Engineer: The target is the FaeA-like protein from Enterobacteriaceae: MHSRCDVYDKIIRFMEERNASVSPLKTREIADGCEMSVYLALYYLRELNRQHIVEPDRSGKGSAIYWHLVN

The starting nanobody, numbered sequentially along its chain, is: DVQLVESGGGLVQPGGSLRLSCAASGRTKYLRQLGWFRQAPGKEREFIGAINTVSGSTYYALSEYGRFTISRDNSKNTLYLQMNSLRPEDTAVYYCAAAYLAGSTEPEGYAYWGQGTLVTVSS

Structure prediction before any mutation:
């Protein structure tokens, strides 16, 4: 049930439902919404970033990373 | 959600040709790879080939040796598999599949699957 392709679908669906192309979401929000640790969420988000599906936004402080869906 | 619908399967004689289609609809925007697999009775699903949805580059399993060609319709979200010089060993259910990550050759890398279309190669 928990194949890696299912996890990518889950993250993208969650981000689409929250309109993340306009309103970026924190890694923590994605992790909580997708029922995984922040550590795992960050791992998968970096893979989606490699595919240009998501892009990170940073405040320059390094405490929170926000993610948006690429249009 | 994402729907993949294969068509074009049927009965064909050895040496014949057949073109399969796969219509993709729904949440397709972020899919980065579309691929073809087949499954013969009693065997595991076998990767045939795939196309990258951004670059249009195609990739094939080495075992096909150029008998099969993958293409896409530029104006529609439709994937094709052209199969030439068909043999009885090509008899299988053929599946279209879609992945978020490019480069996958294993079924586990594909998030969405069609129901399959049967190809029978027999005299």
């Amino acid at each position: 049930m928990h194949s890696r392709c299912d996890v990518y679908d889950k993250i993208i669906r969650f981000m689409e439902e929250r309109n993340a192309s306009v309103s970026p979401l924190k890694t923590r929000e994605i992790a909580d919404g997708c029922e995984m640790s922040v550590y795992l969420a960050l791992y998968y988000l970096r893979e989606l970033n490699r595919q240009h599906i998501v892009e990170p936004d940073r405040s320059g402080k390094g405490s929170a990373i926000y993610w948006h869906l690429v249009n | 959600d994402v729907q993949l619908v294969e068509s074009g399967g049927g009965l064909v004689q050895p040496g014949g040709s057949l073109r399969l289609s796969c219509a993709a609809s729904g949440r397709t925007k972020y899919l980065r790879q579309l691929g073809w697999f087949r499954q013969a009775p009693g065997k595991e699903r076998e990767f045939i080939g795939a196309i990258n949805t951004v670059s249009g580059s195609t990739y094939y399993a080495l075992s096909e040796y150029g008998r099969f060609t993958i293409s896409r319709d530029n104006s529609k979200n439709t994937l094709y598999l052209q199969m030439n010089s068909l043999r009885p060993e090509d008899t299988a259910v053929y599946y279209c599949a879609a992945a978020y990550l490019a480069g996958s050759t294993e079924p586990e890398g594909y998030a969405y699957w069609g129901q399959g279309t049967l190809v029978t190669v027999s005299s």

Analyst: Every structure and every effect on binding discussed here is computed rather than measured.

Engineer: The first step is R27F+Y30M+L101E. What do the original residues touch, and what happens?

Analyst: Binder Arg27 forms salt bridges with target Asp9 and Glu16. Tyr30 lies against the target's Ile12, Ile53 and Leu69, and Leu101 against its Tyr8 and Gln51. The combination is predicted to be damaging, and no reliable pose emerges. Lost charge pairing and hydrophobic contact may both contribute, but their effects cannot be separated.

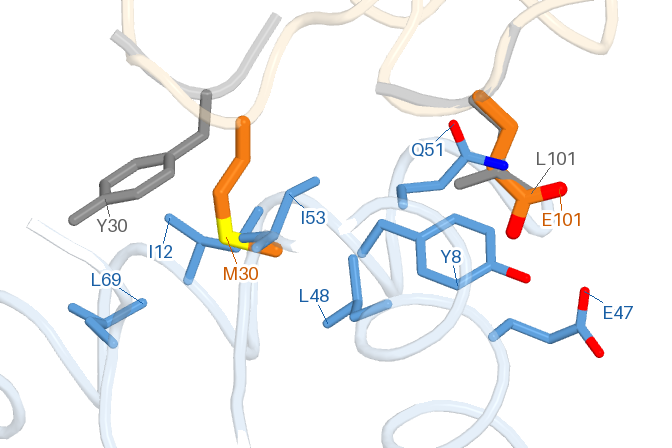
Y30M and L101E overlaid on the earlier pose near target Tyr8, Ile12 and Ile53, with old side chains gray, new ones orange and target residues blue. Here and below, any dashes link polar atoms that lie close in one sampled model; the description keeps to bonds found in a majority of the models.

Engineer: What about K29R+A102G+G109S? Lys29 rests against target Asn71, while Ala102 and Gly109 only graze target Gln51 and Cys5, respectively.

Analyst: It is predicted to be tolerated, with essentially no change, so the starting design remains the baseline. Arg29 hydrogen-bonds to target Asn71, the Gly102 backbone bonds to target Gln51, and binder Ala111 meets target Cys5. These added contacts bring no evident net benefit.

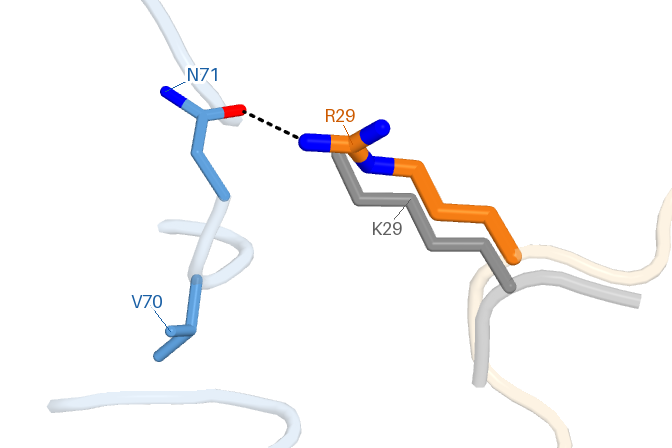
K29R beside target Val70 and Asn71.

Engineer: Next is Y100W, in CDR3. Tyr100 sits against Tyr8, Asp9 and Ile12 on a target helix and hydrogen-bonds to that aspartate.

Analyst: This is predicted to be strongly advantageous and becomes the baseline. Trp100 touches the same residues, though without the hydrogen bond in this model. Its larger ring probably covers the helix face more fully.

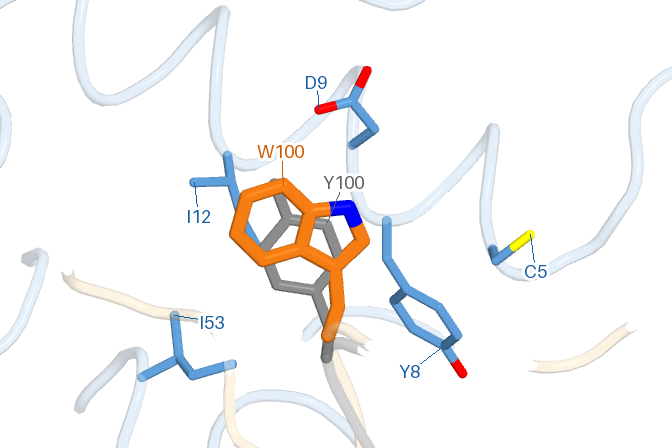
Y100W with target Tyr8, Asp9 and Ile12.

Engineer: And L101I next door, where leucine contacts target Tyr8 and Gln51?

Analyst: The mutation is predicted to be advantageous and is carried forward. Ile101 keeps both contacts and also reaches target Glu47. Branching closer to the backbone may fit this surface better at the same side-chain size.

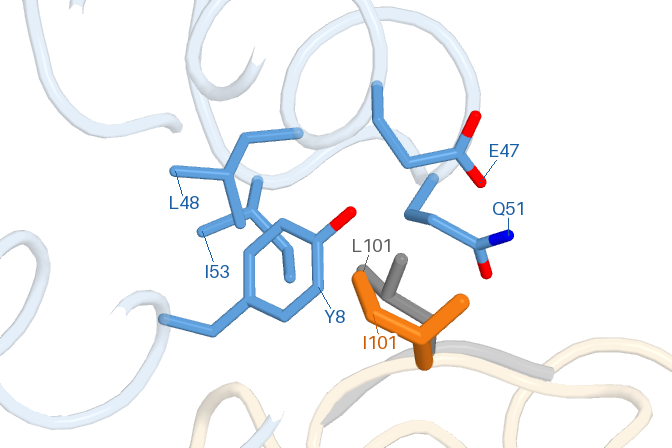
L101I with target Tyr8, Glu47 and Gln51.

Engineer: How does A102N+E106A+A111K fare? In this baseline, the Ala102 backbone bonds to target Gln51, Glu106 has no lasting target contact, and Ala111 touches target Cys5.

Analyst: It is predicted to be advantageous, and all three mutations join the baseline. Asn102 adds a side-chain hydrogen bond to target Gln51. Lys111 lies along the target's Cys5 and Asp9 and forms a salt bridge with its Asp6, while Ala106 makes no stable contact. The new polar pairings plausibly help, though this step isolates neither.

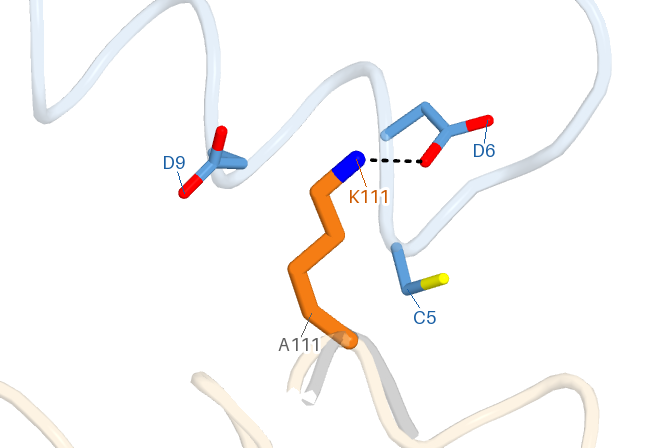
A111K with target Cys5, Asp6 and Asp9.

Engineer: What does the reversal W100Y do? Trp100 covers target Tyr8, Asp9 and Ile12, and now also hydrogen-bonds to the aspartate.

Analyst: Going back is predicted to be damaging, so tryptophan stays. Tyr100 retains those contacts and adds target Ile53, while binder Lys29 meets target Asn71. The contacts alone do not explain the loss, although ring area might.

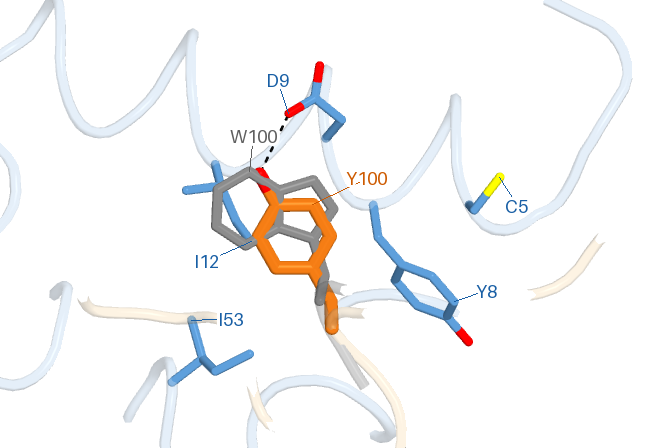
W100Y with target Tyr8, Asp9, Ile12 and Ile53.

Engineer: Now N52G+W100Y+I101L. Binder Asn52, in CDR2, has no stable target contact. Trp100 covers its helix patch, and Ile101 touches target Tyr8, Glu47 and Gln51.

Analyst: Together they are predicted to be strongly damaging. Tyr100 again adds target Ile53, but Leu101 loses target Glu47. Undoing two favorable mutations is the likely cause, though an effect of glycine on CDR2 cannot be excluded.

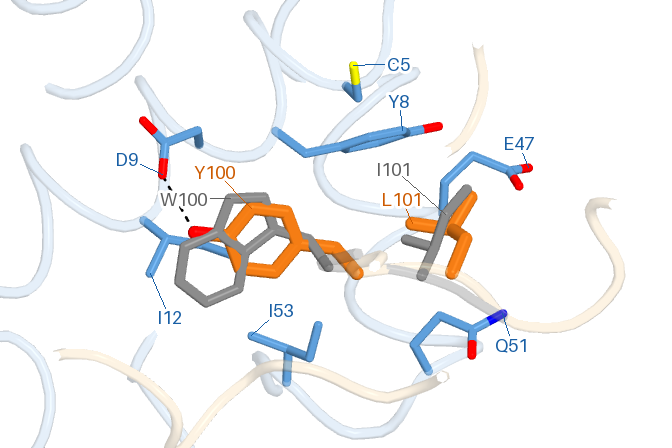
W100Y and I101L with target Tyr8, Ile12, Glu47 and Gln51.

Engineer: Consider R27Y+Y30L+Y112N. Arg27 pairs with target Asp9 and Glu16, Tyr30 lies on the patch around target Ile53, and Tyr112 hydrogen-bonds to target Asp9 and Arg13.

Analyst: This step is predicted to be severely damaging. The binder cannot be placed with confidence, so its new contacts are unknown. Disturbing CDR1 and CDR3 together probably removes too much support.

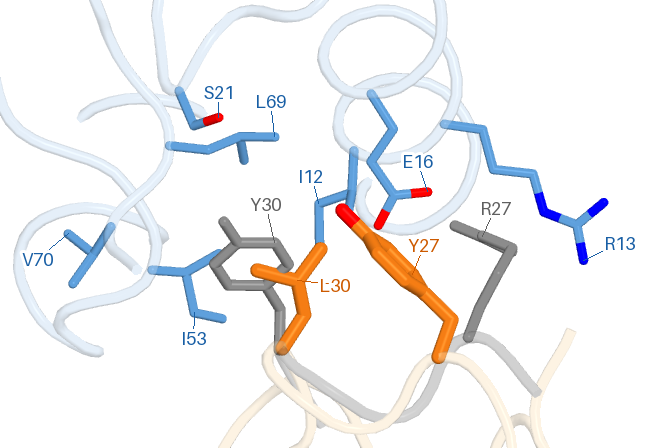
Y30L and R27Y near target Ile12, Arg13, Glu16 and Leu69.

Engineer: What about R27Y alone? Besides its salt bridges, this CDR1 arginine leans against the like-charged target Arg13.

Analyst: Even alone, it is predicted to be strongly damaging. Tyr27 touches target Ile12 and Glu16 but forms no salt bridge, and binder Tyr30 loses its contact with that glutamate. Arginine's attraction to the acidic residues appears to outweigh any repulsion from target Arg13.

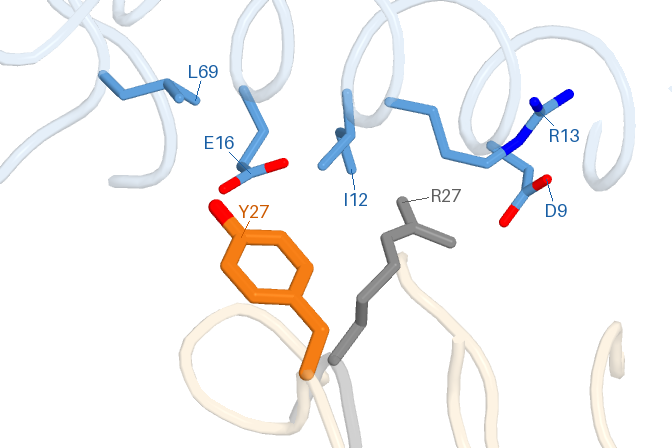
R27Y with target Asp9, Ile12, Arg13 and Glu16.

Engineer: Then K29R+W100Y+I101L? Lys29 just brushes target Val70 and Asn71, while Trp100 and Ile101 both contact target Tyr8 and nearby helical residues.

Analyst: The set is predicted to be highly damaging. Arg29 settles against target Asn71 and Tyr100 reaches target Ile53, but Leu101 loses target Glu47, and binder Arg27 no longer rests on target Arg13. The two CDR3 reversals are again the likeliest explanation.

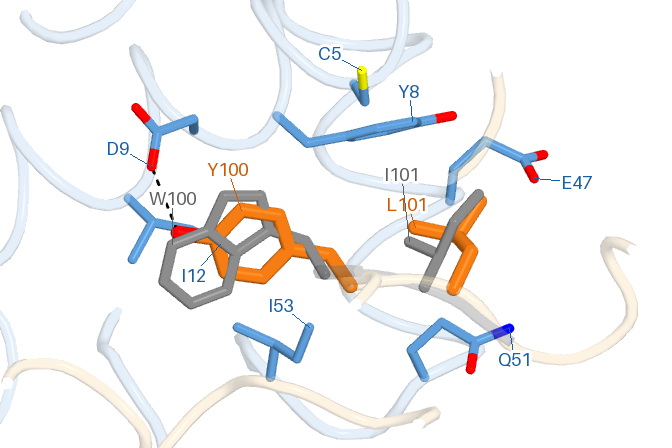
W100Y and I101L beside target Tyr8, Asp9, Glu47 and Ile53.

Engineer: R27E reverses the charge facing target Asp9 and Glu16. What follows?

Analyst: It is predicted to be strongly damaging. Both salt bridges vanish, and Glu27 sits near the negative charge of target Glu16. As with tyrosine, the result suggests that this position needs a positive side chain.

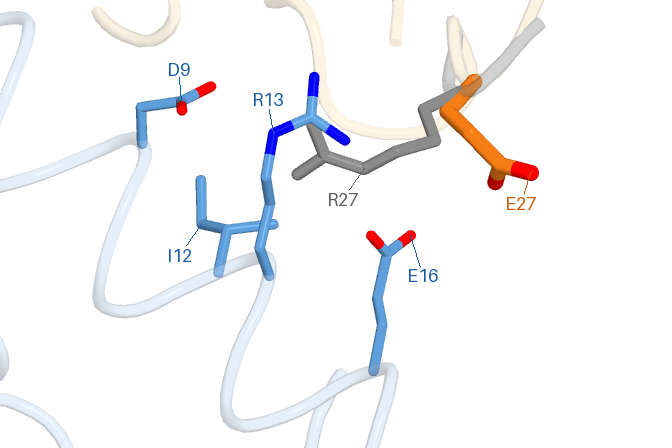
R27E with target Asp9, Arg13 and Glu16.

Engineer: And W100R, replacing the ring that lies over target Tyr8, Asp9 and Ile12?

Analyst: That mutation is predicted to be severely damaging, with no dependable pose. Arginine could in principle pair with target Asp9, but it probably cannot replace a broad aromatic surface against the neighboring side chains.

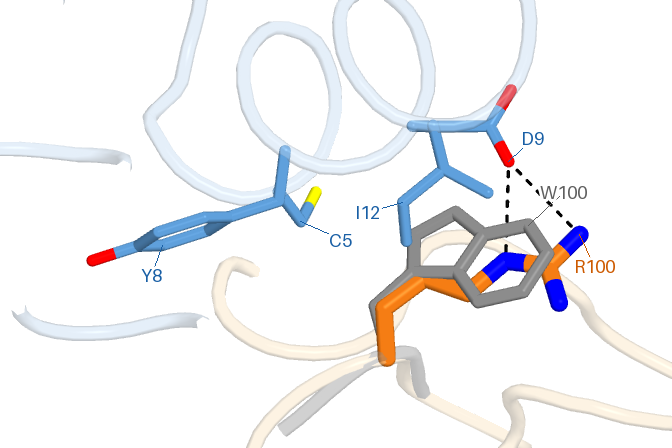
W100R near target Cys5, Tyr8, Asp9 and Ile12.

Engineer: What happens with K111N? Lys111 touches the target's Cys5 and Asp9 and pairs with its Asp6.

Analyst: The swap is predicted to be damaging. Asn111 still touches target Cys5 and bonds to its backbone, but loses both aspartates. This suggests that lysine's reach and charge are worth more than the replacement hydrogen bond.

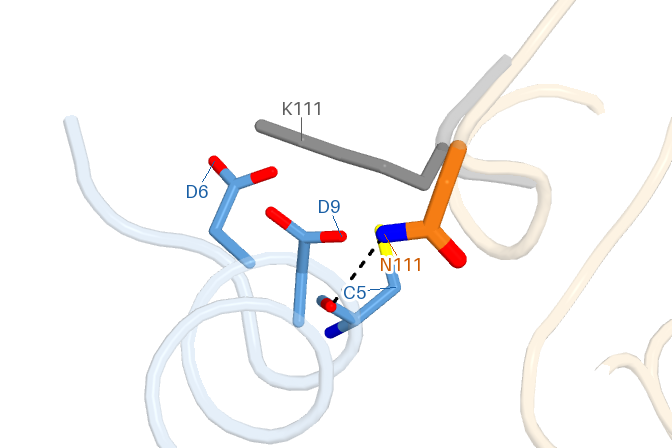
K111N with target Cys5, Asp6 and Asp9.

Engineer: Next comes W100Y+N102A+K111V. Trp100 covers the patch around target Ile12, Asn102 bonds to target Gln51, and Lys111 pairs with target Asp6.

Analyst: This is predicted to be damaging. Tyr100 keeps the patch and adds target Ile53, Ala102 retains only the backbone bond, and Val111 touches target Cys5 and Asp9 without a salt bridge. The smaller ring and lost polar contacts may share responsibility.

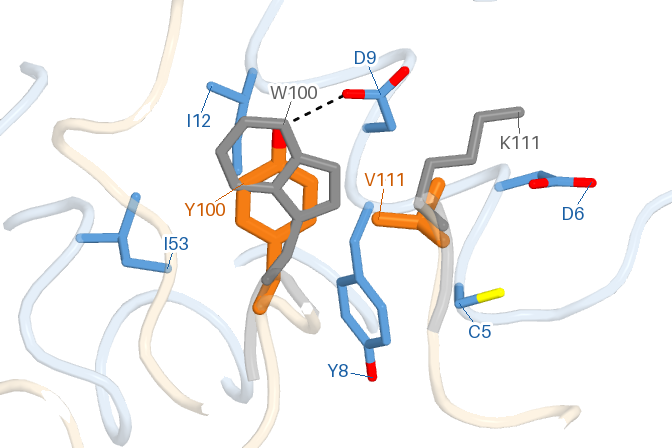
W100Y and K111V with target Cys5, Asp6, Tyr8 and Asp9.

Engineer: How about Y30Q, in CDR1? Tyr30 contacts target Ile12, Glu16, Ile53 and Leu69, and bonds to the backbone of target Val70.

Analyst: Glutamine is predicted to be strongly damaging. It preserves the hydrogen bond, but of the other contacts only target Ile53 remains. The ring's fit against this largely hydrophobic patch therefore seems important.

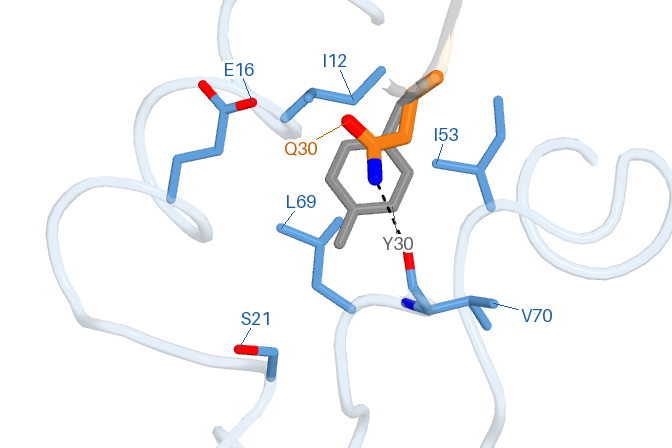
Y30Q with target Ile12, Ile53, Leu69 and Val70.

Engineer: What does I101T+N102L+G109I do in CDR3? Ile101 touches target Tyr8, Glu47 and Gln51, Asn102 bonds to that glutamine through both backbone and side chain, and Gly109 grazes target Cys5.

Analyst: The trio is predicted to be strongly damaging. Thr101 loses target Glu47, Leu102 keeps only the backbone bond, and Ile109 still just brushes target Cys5. Binder Asp1 also comes near the like-charged target Asp9. Reduced packing and the missing hydrogen bond may both contribute, but no mutation can be singled out.

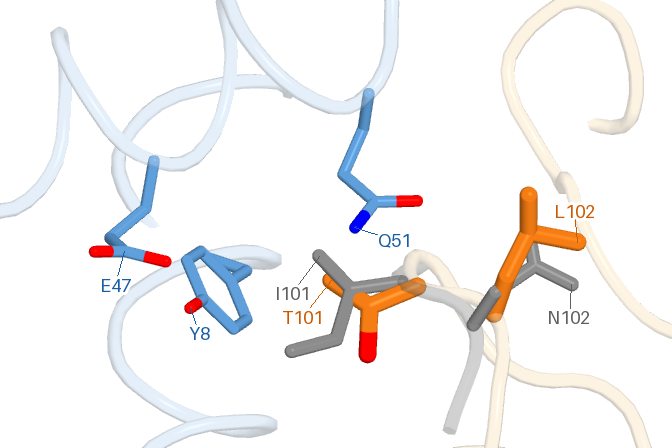
I101T and N102L with target Tyr8, Glu47 and Gln51.

Engineer: And Y112P? Tyr112 rests on target Asp9 and hydrogen-bonds to both it and target Arg13.

Analyst: Proline is predicted to be damaging. It makes no lasting target contact, and target Asp9 also loses its hydrogen bond with binder Trp100 and its contact with binder Lys111. Proline's constrained backbone may shift the surrounding loop.

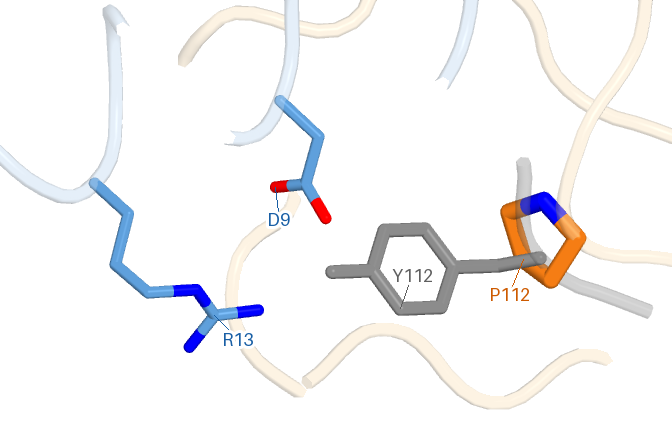
Y112P with target Asp9 and Arg13.

Engineer: Y30W puts a larger ring where tyrosine meets target Ile12, Glu16, Ile53 and Leu69. How does it compare?

Analyst: It is predicted to be strongly damaging. Trp30 keeps the same partners, including the bond to the target Val70 backbone, so the contacts do not explain the result. Taken with glutamine, it may indicate a site suited to tyrosine's particular size and shape.

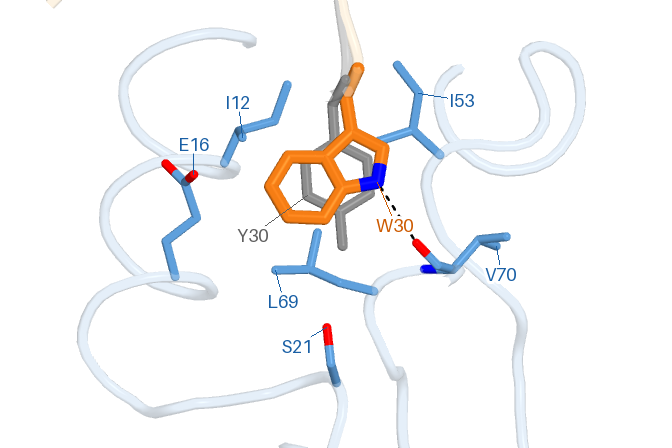
Y30W with target Ile12, Glu16, Ile53 and Leu69.

Engineer: What of R27S+I101Y+Y112Q? Arg27 bridges target Asp9 and Glu16, Ile101 touches target Tyr8, Glu47 and Gln51, and Tyr112 bonds to target Asp9 and Arg13.

Analyst: The combination is predicted to be severely damaging and yields no trustworthy pose. Losing arginine's charge is a plausible contributor, but added bulk at binder position 101 and the missing ring at 112 could also matter.

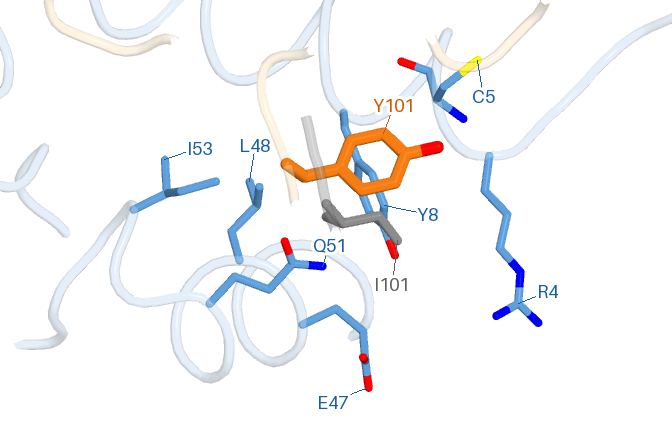
I101Y near target Tyr8, Glu47, Leu48 and Gln51.

Engineer: Which design is best overall?

Analyst: The baseline carrying Y100W+L101I+A102N+E106A+A111K is predicted to be strongly advantageous over the start, and its interface is modelled with confidence: DVQLVESGGGLVQPGGSLRLSCAASGRTKYLRQLGWFRQAPGKEREFIGAINTVSGSTYYALSEYGRFTISRDNSKNTLYLQMNSLRPEDTAVYYCAAAWINGSTAPEGYKYWGQGTLVTVSS

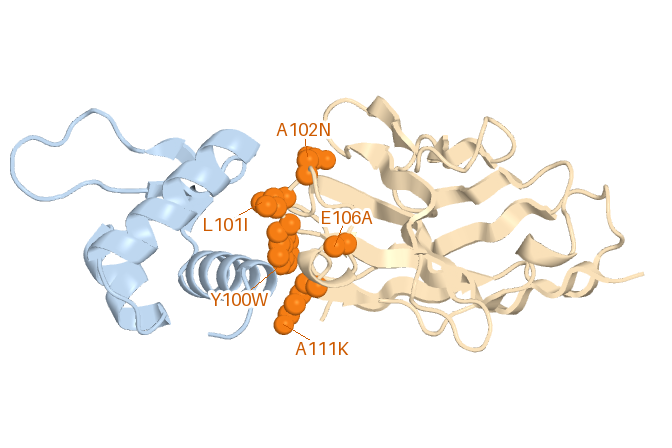
The whole final complex, with the target pale blue, the binder pale orange and side chains that differ from the start as orange spheres.

Engineer: What does this target want from a binder?

Analyst: The predictions favor positive side chains facing its acidic helix: binder Arg27 for target Asp9 and Glu16, and binder Lys111 for target Asp6. They also favor specific shapes, with Trp100 over target Tyr8 and Ile12, Ile101 reaching target Glu47, and Tyr30 on the patch around target Ile53 and Leu69. Binder Tyr112 supplies hydrogen bonds to target Asp9 and Arg13.

Further modelled support comes from binder Asp1 pairing with target Arg13, Arg32 bonding to the backbone of target Gln51 and His52, and Asn102 bonding to target Gln51, though no step isolates these. The predictions argue against tyrosine or a negative charge at binder position 27, glutamine or tryptophan at 30, tyrosine or arginine at 100, asparagine at 111 and proline at 112. Matching charge and shape appears to matter more than simply adding contacts.